The target is the sex-regulated protein janus-B from Strongyloidea.

Target sequence: MKCFIMSLFRVCSRSAFNTASKFARFSSRPFLVNKAWSHTMPLADVPDVDIDPSGTFKYILIKCTDNSTKEEKHIVRGYYKCHFHADVLKVAREAVGSAFKLKCVGGGRIKHDNAAKDILVYGYSQGYGQADHSISVEILKKRYPDYHITFSNEGY

Starting minibinder: PAPPANLSPGEYDEYLKEEAKRFVRAGDREGMYRYIRRYDGYPREEARRLYESYKRELAEEAQ

In silico complex, binder last:
Amino acid sequence: MKCFIMSLFRVCSRSAFNTASKFARFSSRPFLVNKAWSHTMPLADVPDVDIDPSGTFKYILIKCTDNSTKEEKHIVRGYYKCHFHADVLKVAREAVGSAFKLKCVGGGRIKHDNAAKDILVYGYSQGYGQADHSISVEILKKRYPDYHITFSNEGY
Amino acid sequence: PAPPANLSPGEYDEYLKEEAKRFVRAGDREGMYRYIRRYDGYPREEARRLYESYKRELAEEAQ
């Protein structure tokens, strides 16, 4: 409940009837009590895969580093509405928050047919370079163990 | 206007995005297709989707 309570308190303080005691009281306590909890999402809880369920879309392979522990893992992100690989990175940063450093280590495209349980990973990013698609496929296979998942270093 | 040399990957994509929007504001569909194909390797169908998406976005911003 701490995350909700902190969020609620900040919203209540922002109701801004301009009493300094309300604002000062709210802002002075949460970080002392919540010091160990301001970093409440461990790296393991960052989803390894977040991709749209159907379509052909740009994807990136990301090295996700926990800023506090320095632990890291690779994660896969891809969204049909994103026209550029940098847009995918922007969405990913907003979703995982500032507790993690996200570095794009290459990109490509994913063709995802959720109904047929088929994923193809291929292509590259002009700006970020080609992802190591074999890494991406191993991650995807763990998330979709009943899928046919392949990659090609060809295409865009 | 080619993207500048030595842009970071994110800066490269942002540069292409702004250039694509410039073509859309000018109503220059075929110019945008040639530009994006040359500098991002966009298939024509994906370039068409990009153009229509930015046209909608810019129209909404102008209201």
């Amino acid at each position: 409940m701490k995350c909700f309570i902190m969020s609620l308190f900040r919203v209540c303080s922002r109701s801004a009837f301009n009493t300094a005691s309300k604002f000062a009281r709210f802002s002075s306590r949460p970080f002392l009590v919540n010091k160990a909890w301001s970093h409440t999402m461990p790296l393991a809880d960052v989803p390894d895969v977040d991709i749209d369920p159907s379509g052909t879309f740009k994807y990136i392979l990301i090295k996700c580093t926990d800023n506090s522990t320095k632990e890291e893992k690779h994660i896969v992100r891809g969204y049909y509405k994103c026209h550029f690989h940098a847009d995918v990175l922007k969405v990913a940063r907003e979703a995982v928050g500032s507790a993690f450093k996200l570095k794009c280590v290459g990109g490509g495209r994913i063709k995802h047919d959720n109904a047929a349980k088929d994923i193809l990973v291929y292509g590259y990013s002009q700006g970020y370079g080609q992802a190591d698609h074999s890494i991406s496929v191993e991650i995807l296979k763990k998330r979709y163990p009943d899928y046919h998942i392949t990659f090609s270093n060809e295409g865009y | 206007p080619a993207p500048p040399a030595n842009l970071s990957p994110g800066e490269y994509d942002e540069y292409l995005k702004e250039e694509a929007k410039r073509f859309v504001r000018a109503g220059d569909r075929e110019g945008m297709y040639r530009y994006i194909r040359r500098y991002d390797g966009y298939p024509r169908e994906e370039a068409r989707r990009l153009y229509e998406s930015y046209k909608r976005e810019l129209a909404e911003e102008a209201q």

Every structure here, like every gain, loss and tie, is a computational estimate rather than a measurement.

The first trial, R49→M in the binder's third helix, is predicted to be harmful. Arginine rests against the target's Y80, while methionine only grazes it. The weaker contact with that ring is a plausible cause, and the starting design remains the current lead.

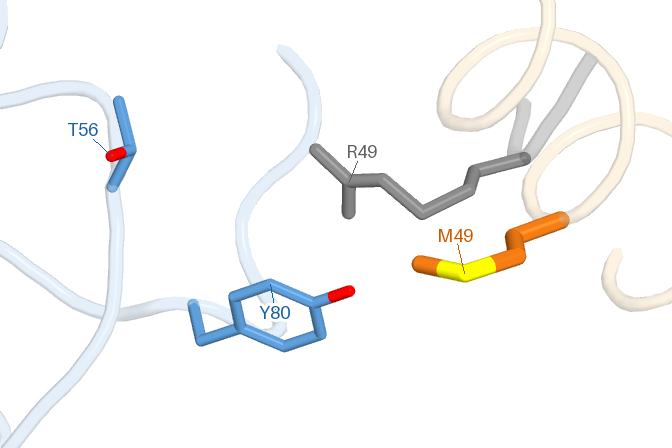
R49→M near T56 and Y80, with the old side chain in gray, the new one in orange and target residues in blue. These views use one predicted model apiece and draw its polar contacts as dashes; a bond that most other predictions lack is treated as absent in the text.

K17→R, in the first helix, leaves the score about level. Like lysine, arginine lies against the target's F84 and forms a salt bridge with its D87, so either positive side chain seems able to do the job. The binder's L50 loses touch with F84 at no evident cost. K17 stays.

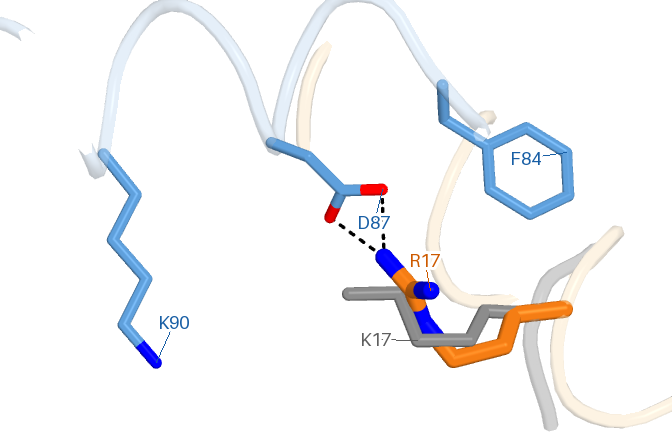
K17→R beside the target's F84, D87 and K90.

With Y12→E, also in the first helix, the design is far less likely to bind, by the model. Tyrosine leans on the target's Q126. The glutamate version cannot be placed reliably on the target, so there are no new contacts to explain the drop.

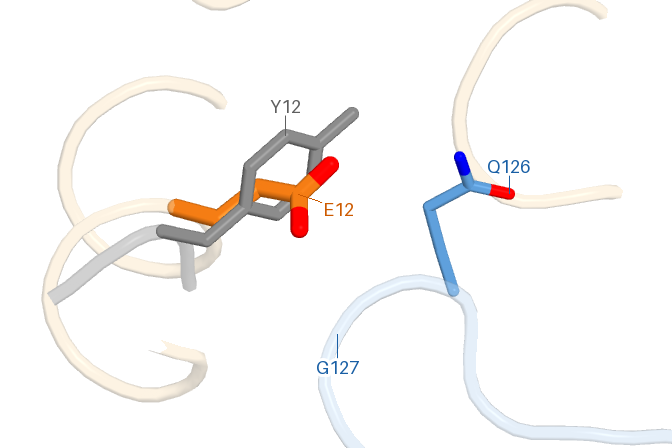
Y12→E with the target's Q126 and G127.

Back at position 17, K17→M is inferior by the score. Methionine keeps the contact with the target's F84 but cannot form the salt bridge to D87. The binder's Y12 gains a contact with the target's G127, and its E14 no longer sits near the like-charged D87, yet neither change makes up the difference. Since arginine is tolerated here, the positive charge probably matters.

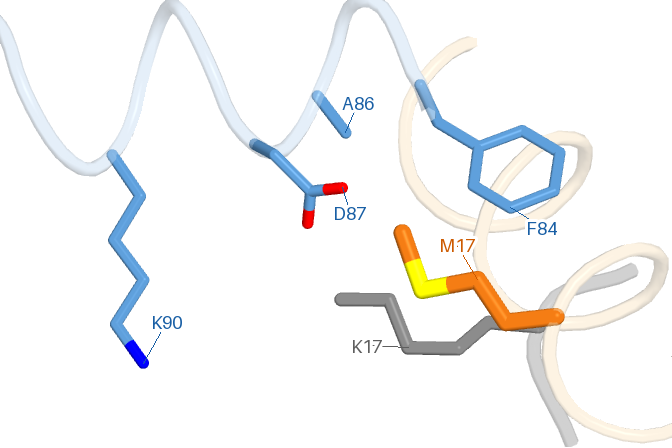
K17→M among the target's F84, A86, D87 and K90.

Y42→Q, in the loop between the second and third helices, is predicted to be helpful. Both residues touch the target's K58 and hydrogen-bond to the backbone of its H83. The differences lie elsewhere: the binder's E46 gains a salt bridge to K58, while its D13 loses a hydrogen bond to the target's H85 backbone. The smaller glutamine may give the new charge pair room to form. This design becomes the current lead.

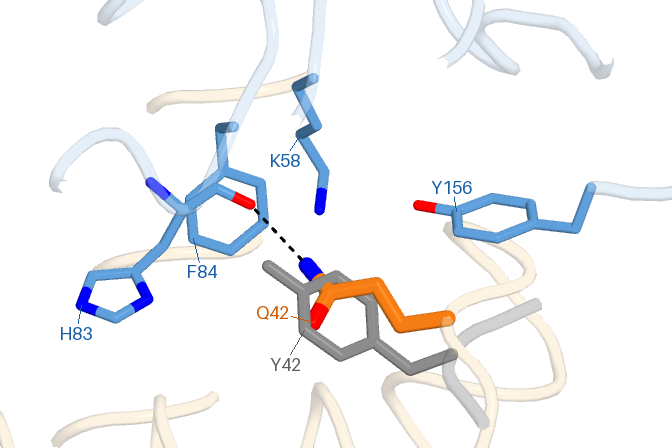
Y42→Q with the target's K58, H83, F84 and Y156.

On that background, R49→Q makes binding less likely, by the model. Glutamine trades arginine's packing against the target's Y80 for a hydrogen bond to it, and the binder's E46 stops pressing against the target's R109. The new bond apparently does not repay the lost packing.

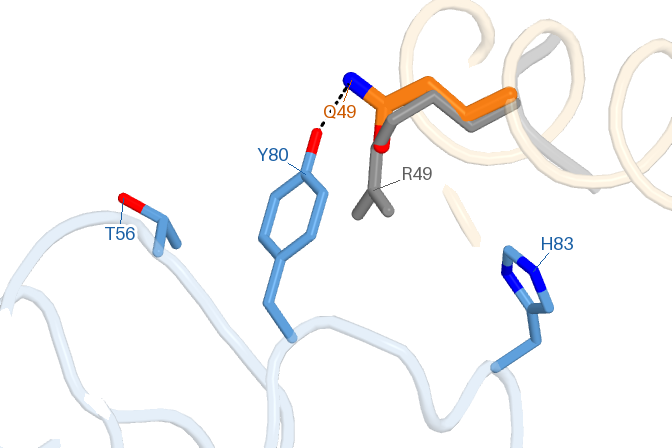
R49→Q near the target's T56, Y80 and H83.

R49→M returns, now alongside Q42, and scores as inferior to the current lead. This time methionine does settle against the target's Y80, and the binder's Y12 reaches the target's G127, but the binder's E46 again loses its packing with R109. Simply covering Y80 seems insufficient to replace arginine.

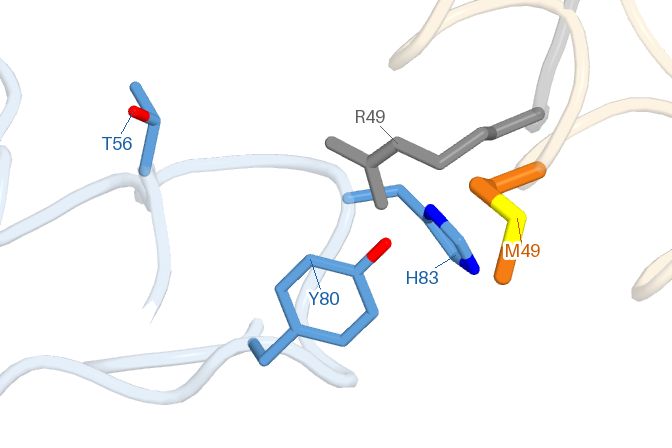
R49→M near the target's T56, Y80 and H83.

In the second helix, D40→M is predicted to be harmless, with no real gain. In the current lead, aspartate touches the target's F84, and methionine reaches both F84 and K58. Meanwhile the binder's Q42 loses its hold on the target's K58 and H83 backbone, and its E46 loses packing against R109. The gains and losses may cancel, and D40 is kept.

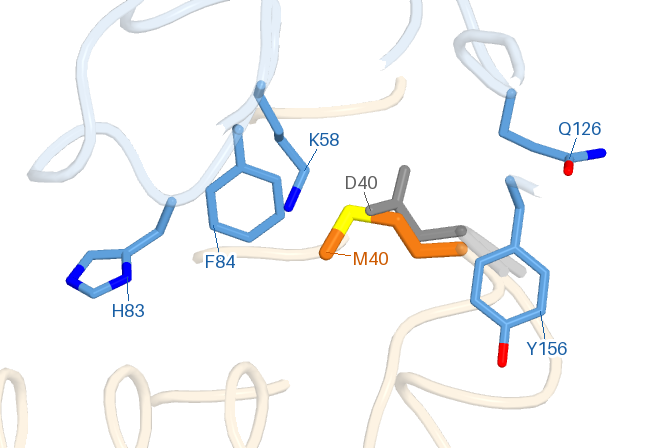
D40→M with the target's K58, H83, F84, Q126 and Y156.

L16→F, in the first helix, is far inferior by the score. Either side chain meets the target's F84, but with phenylalanine the surrounding contacts rearrange. The binder's D40 leaves F84 and makes a backbone hydrogen bond to the target's Y156, its Q42 comes off K58, and its Y12 picks up G127. The bulkier ring may not fit the space that leucine occupies, forcing the binder to shift.

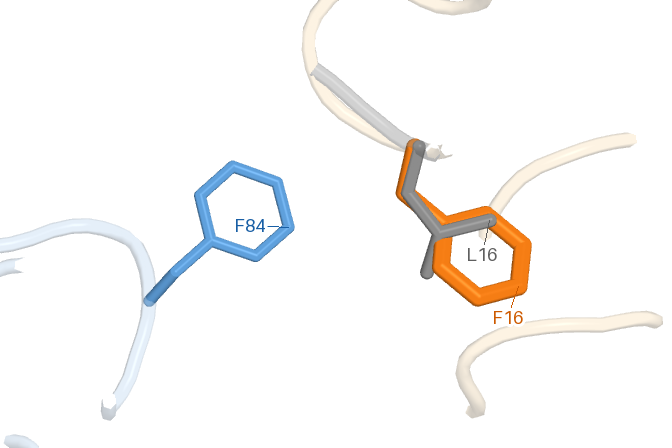
L16→F at the target's F84, with the old binder laid onto the new pose.

The model rates the design with S53→D, in the third helix, as more likely to bind. Aspartate keeps serine's hydrogen bond to the target's H83, though not its packing, and a carboxylate may be the stronger partner for histidine. Elsewhere the binder's Y12 meets G127, its D13 regains the bond to the H85 backbone, and its D40 backbone bonds to Y156. The binder's E46 gives up its K58 salt bridge and R109 packing. D53 joins Q42 in the current lead.

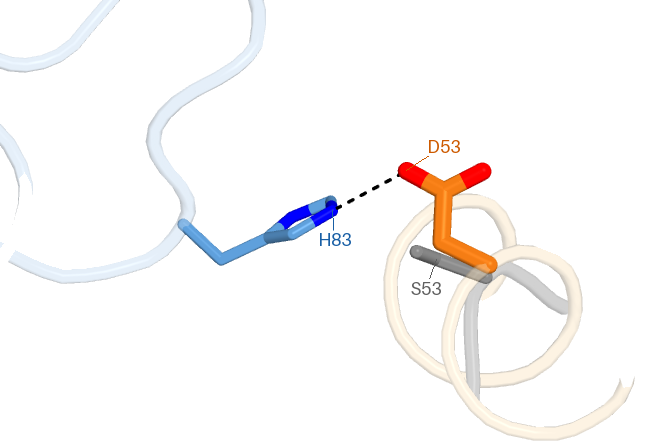
S53→D beside the target's H83.

R49→Q gets another trial with D53 in place and comes out roughly even by the score. Arginine now lies against the target's Y80 and H83 and hydrogen-bonds to the Y80 backbone, while glutamine keeps only the H83 contact. The contacts do not explain why this costs so little, but the same swap can evidently fare differently as the design around it changes. R49 is retained.

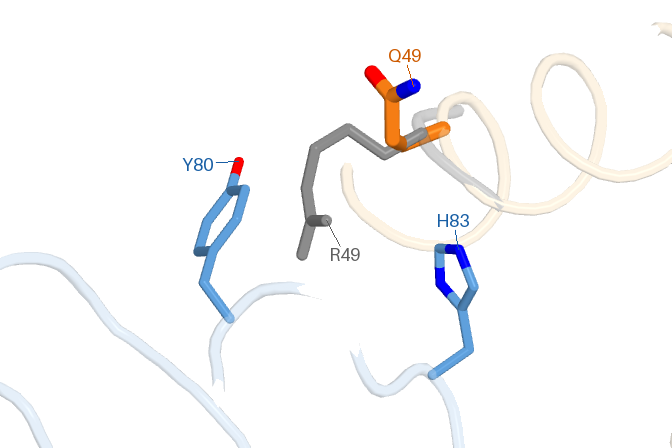
R49→Q with the target's Y80 and H83.

The prediction for L16→R is that it is harmful. Arginine still touches the target's F84, but the binder's I36 no longer does. Together with the phenylalanine result, this suggests that a compact, nonpolar residue at 16 lets its neighbors share the F84 ring.

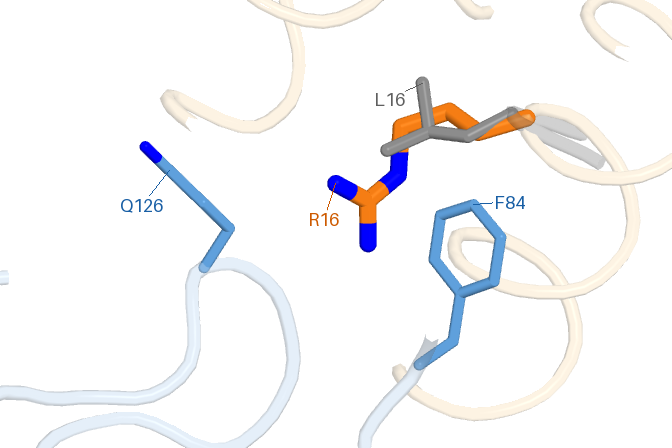
L16→R near the target's F84 and Q126.

D53→G leaves the design less likely to bind, by the model. Glycine has no side chain to bond with the target's H83 and makes no lasting contact of its own. The binder's R49 also slips off H83, and its D40 loses its hydrogen bonds to Y156, although its E46 recovers the K58 salt bridge. The looser grip on H83 is a likely cause, and glycine's tendency to destabilize helices may add to it.

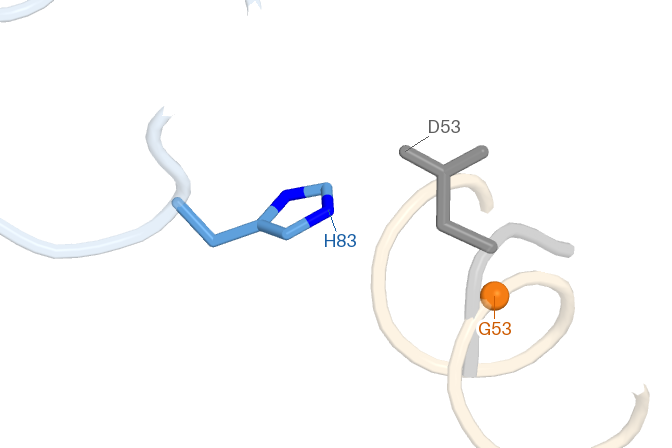
D53→G beside the target's H83.

D13→Y, in the first helix, is superior by the score. Aspartate touches the target's F84 and A86 and hydrogen-bonds to the backbone of H85 and A86. Tyrosine gives up those bonds but spreads across F84, H85, A86, G127 and Y128, with new hydrogen bonds to S125 and the backbone of Q126 and G127. Its broad ring and polar tip seem well suited to spanning these two stretches of the target.

Around it, the binder's E46 regains the K58 salt bridge, its Y12 leaves G127, and its D40 lets go of Y156. Y13 is carried forward with Q42 and D53.

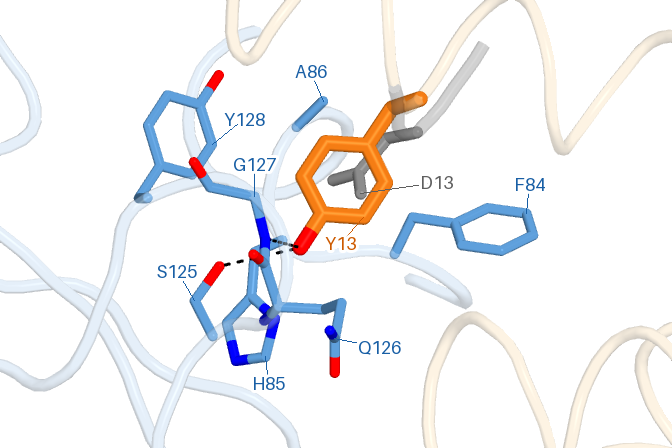
D13→Y among the target's F84, H85, A86, S125, Q126, G127 and Y128.

At the same position, Y13→E is predicted to be very harmful. Glutamate still touches the target's F84, H85, A86 and Y128, and it bonds to the H85 and A86 backbone as aspartate did. Gone are the G127 contact and the hydrogen bonds to the S125–G127 loop, and the binder's I36 comes away from F84. Both acidic residues trail tyrosine, which points to the value of engaging that loop.

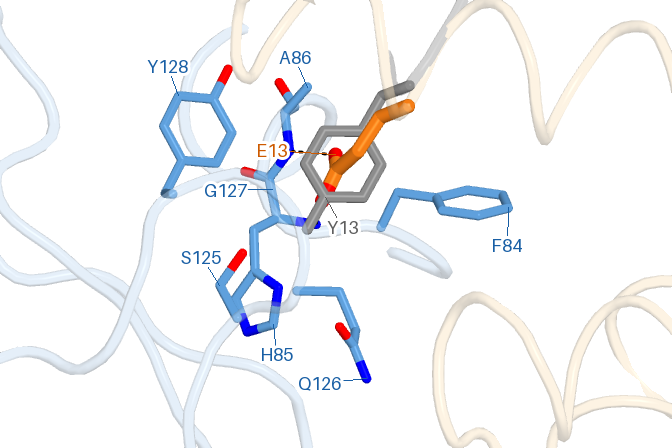
Y13→E among the target's F84, H85, A86, S125, Q126, G127 and Y128.

By the score, E46→Y in the third helix is inferior. Glutamate forms salt bridges with the target's K58 and R109, whereas tyrosine merely rests against R109. A new hydrogen bond from the binder's D40 backbone to the target's Y156 does not compensate. This positive patch appears to prefer an opposite charge to an aromatic ring.

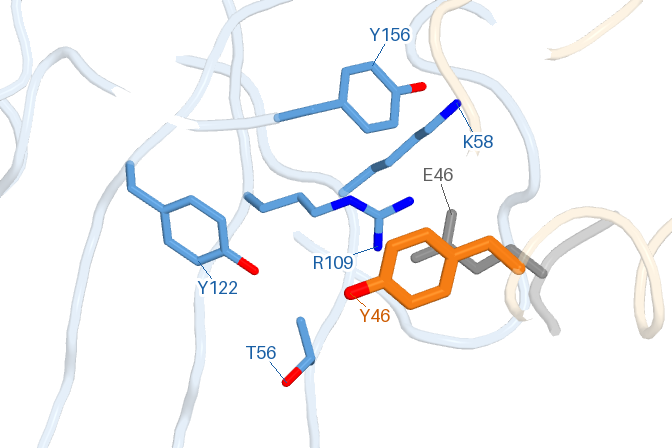
E46→Y with the target's T56, K58, R109, Y122 and Y156.

I36→F, in the second helix, gives a design that the model finds less likely to bind. Both side chains sit against the target's F84, and no other contact changes, so the contacts leave this result unexplained. Crowding by the larger ring is one possibility.

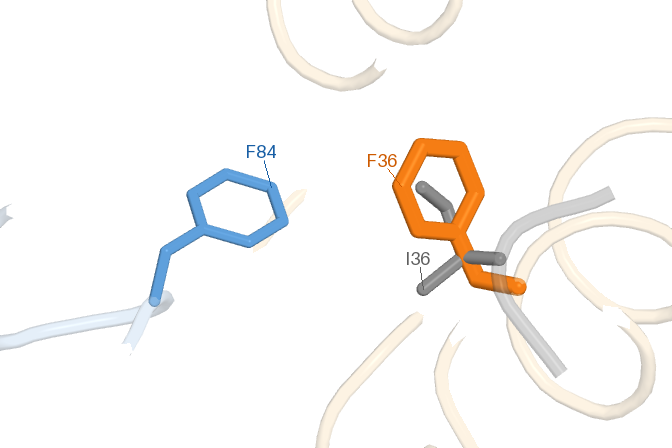
I36→F at the target's F84.

The best design overall carries D13→Y + Y42→Q + S53→D. It is far superior to the starting design by the score, and its interface is predicted with confidence.

Final sequence: PAPPANLSPGEYYEYLKEEAKRFVRAGDREGMYRYIRRYDGQPREEARRLYEDYKRELAEEAQ

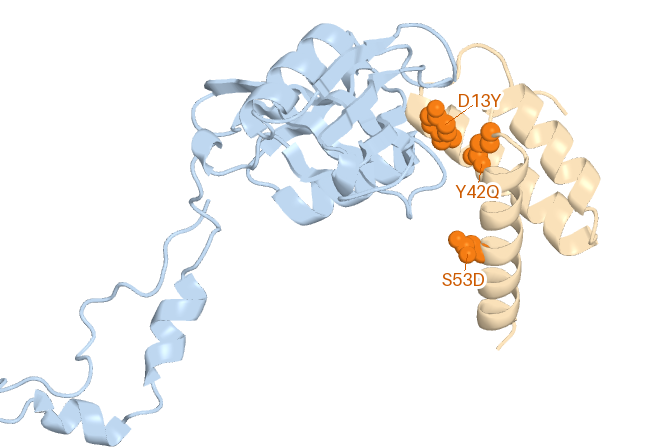
The final complex, with the target in pale blue, the binder in pale orange and the side chains that differ from the start as orange spheres.

The predictions favor a binder that surrounds the target's F84, here with Y13, L16, K17, I36, D40 and L50. Positions 16 and 36 do best with moderately sized aliphatic side chains. Position 13 favors tyrosine, which reaches from F84 to the target's S125–Y128 loop and hydrogen-bonds there, while the binder's P9 and Y12 lie along the same loop.

Around that center, the model prefers matched polar partners: lysine or arginine at 17 for the target's D87, glutamate at 46 for its K58 and R109, aspartate at 53 for H83, and glutamine at 42 for the H83 backbone. Arginine is the safest choice at 49, facing the target's Y80, though glutamine roughly matches it once D53 is present.

The swaps to avoid, by these predictions, are phenylalanine at 16 or 36, arginine at 16, glutamate at 12 or 13, methionine at 49, glycine at 53, and those that remove the salt bridges at 17 or 46.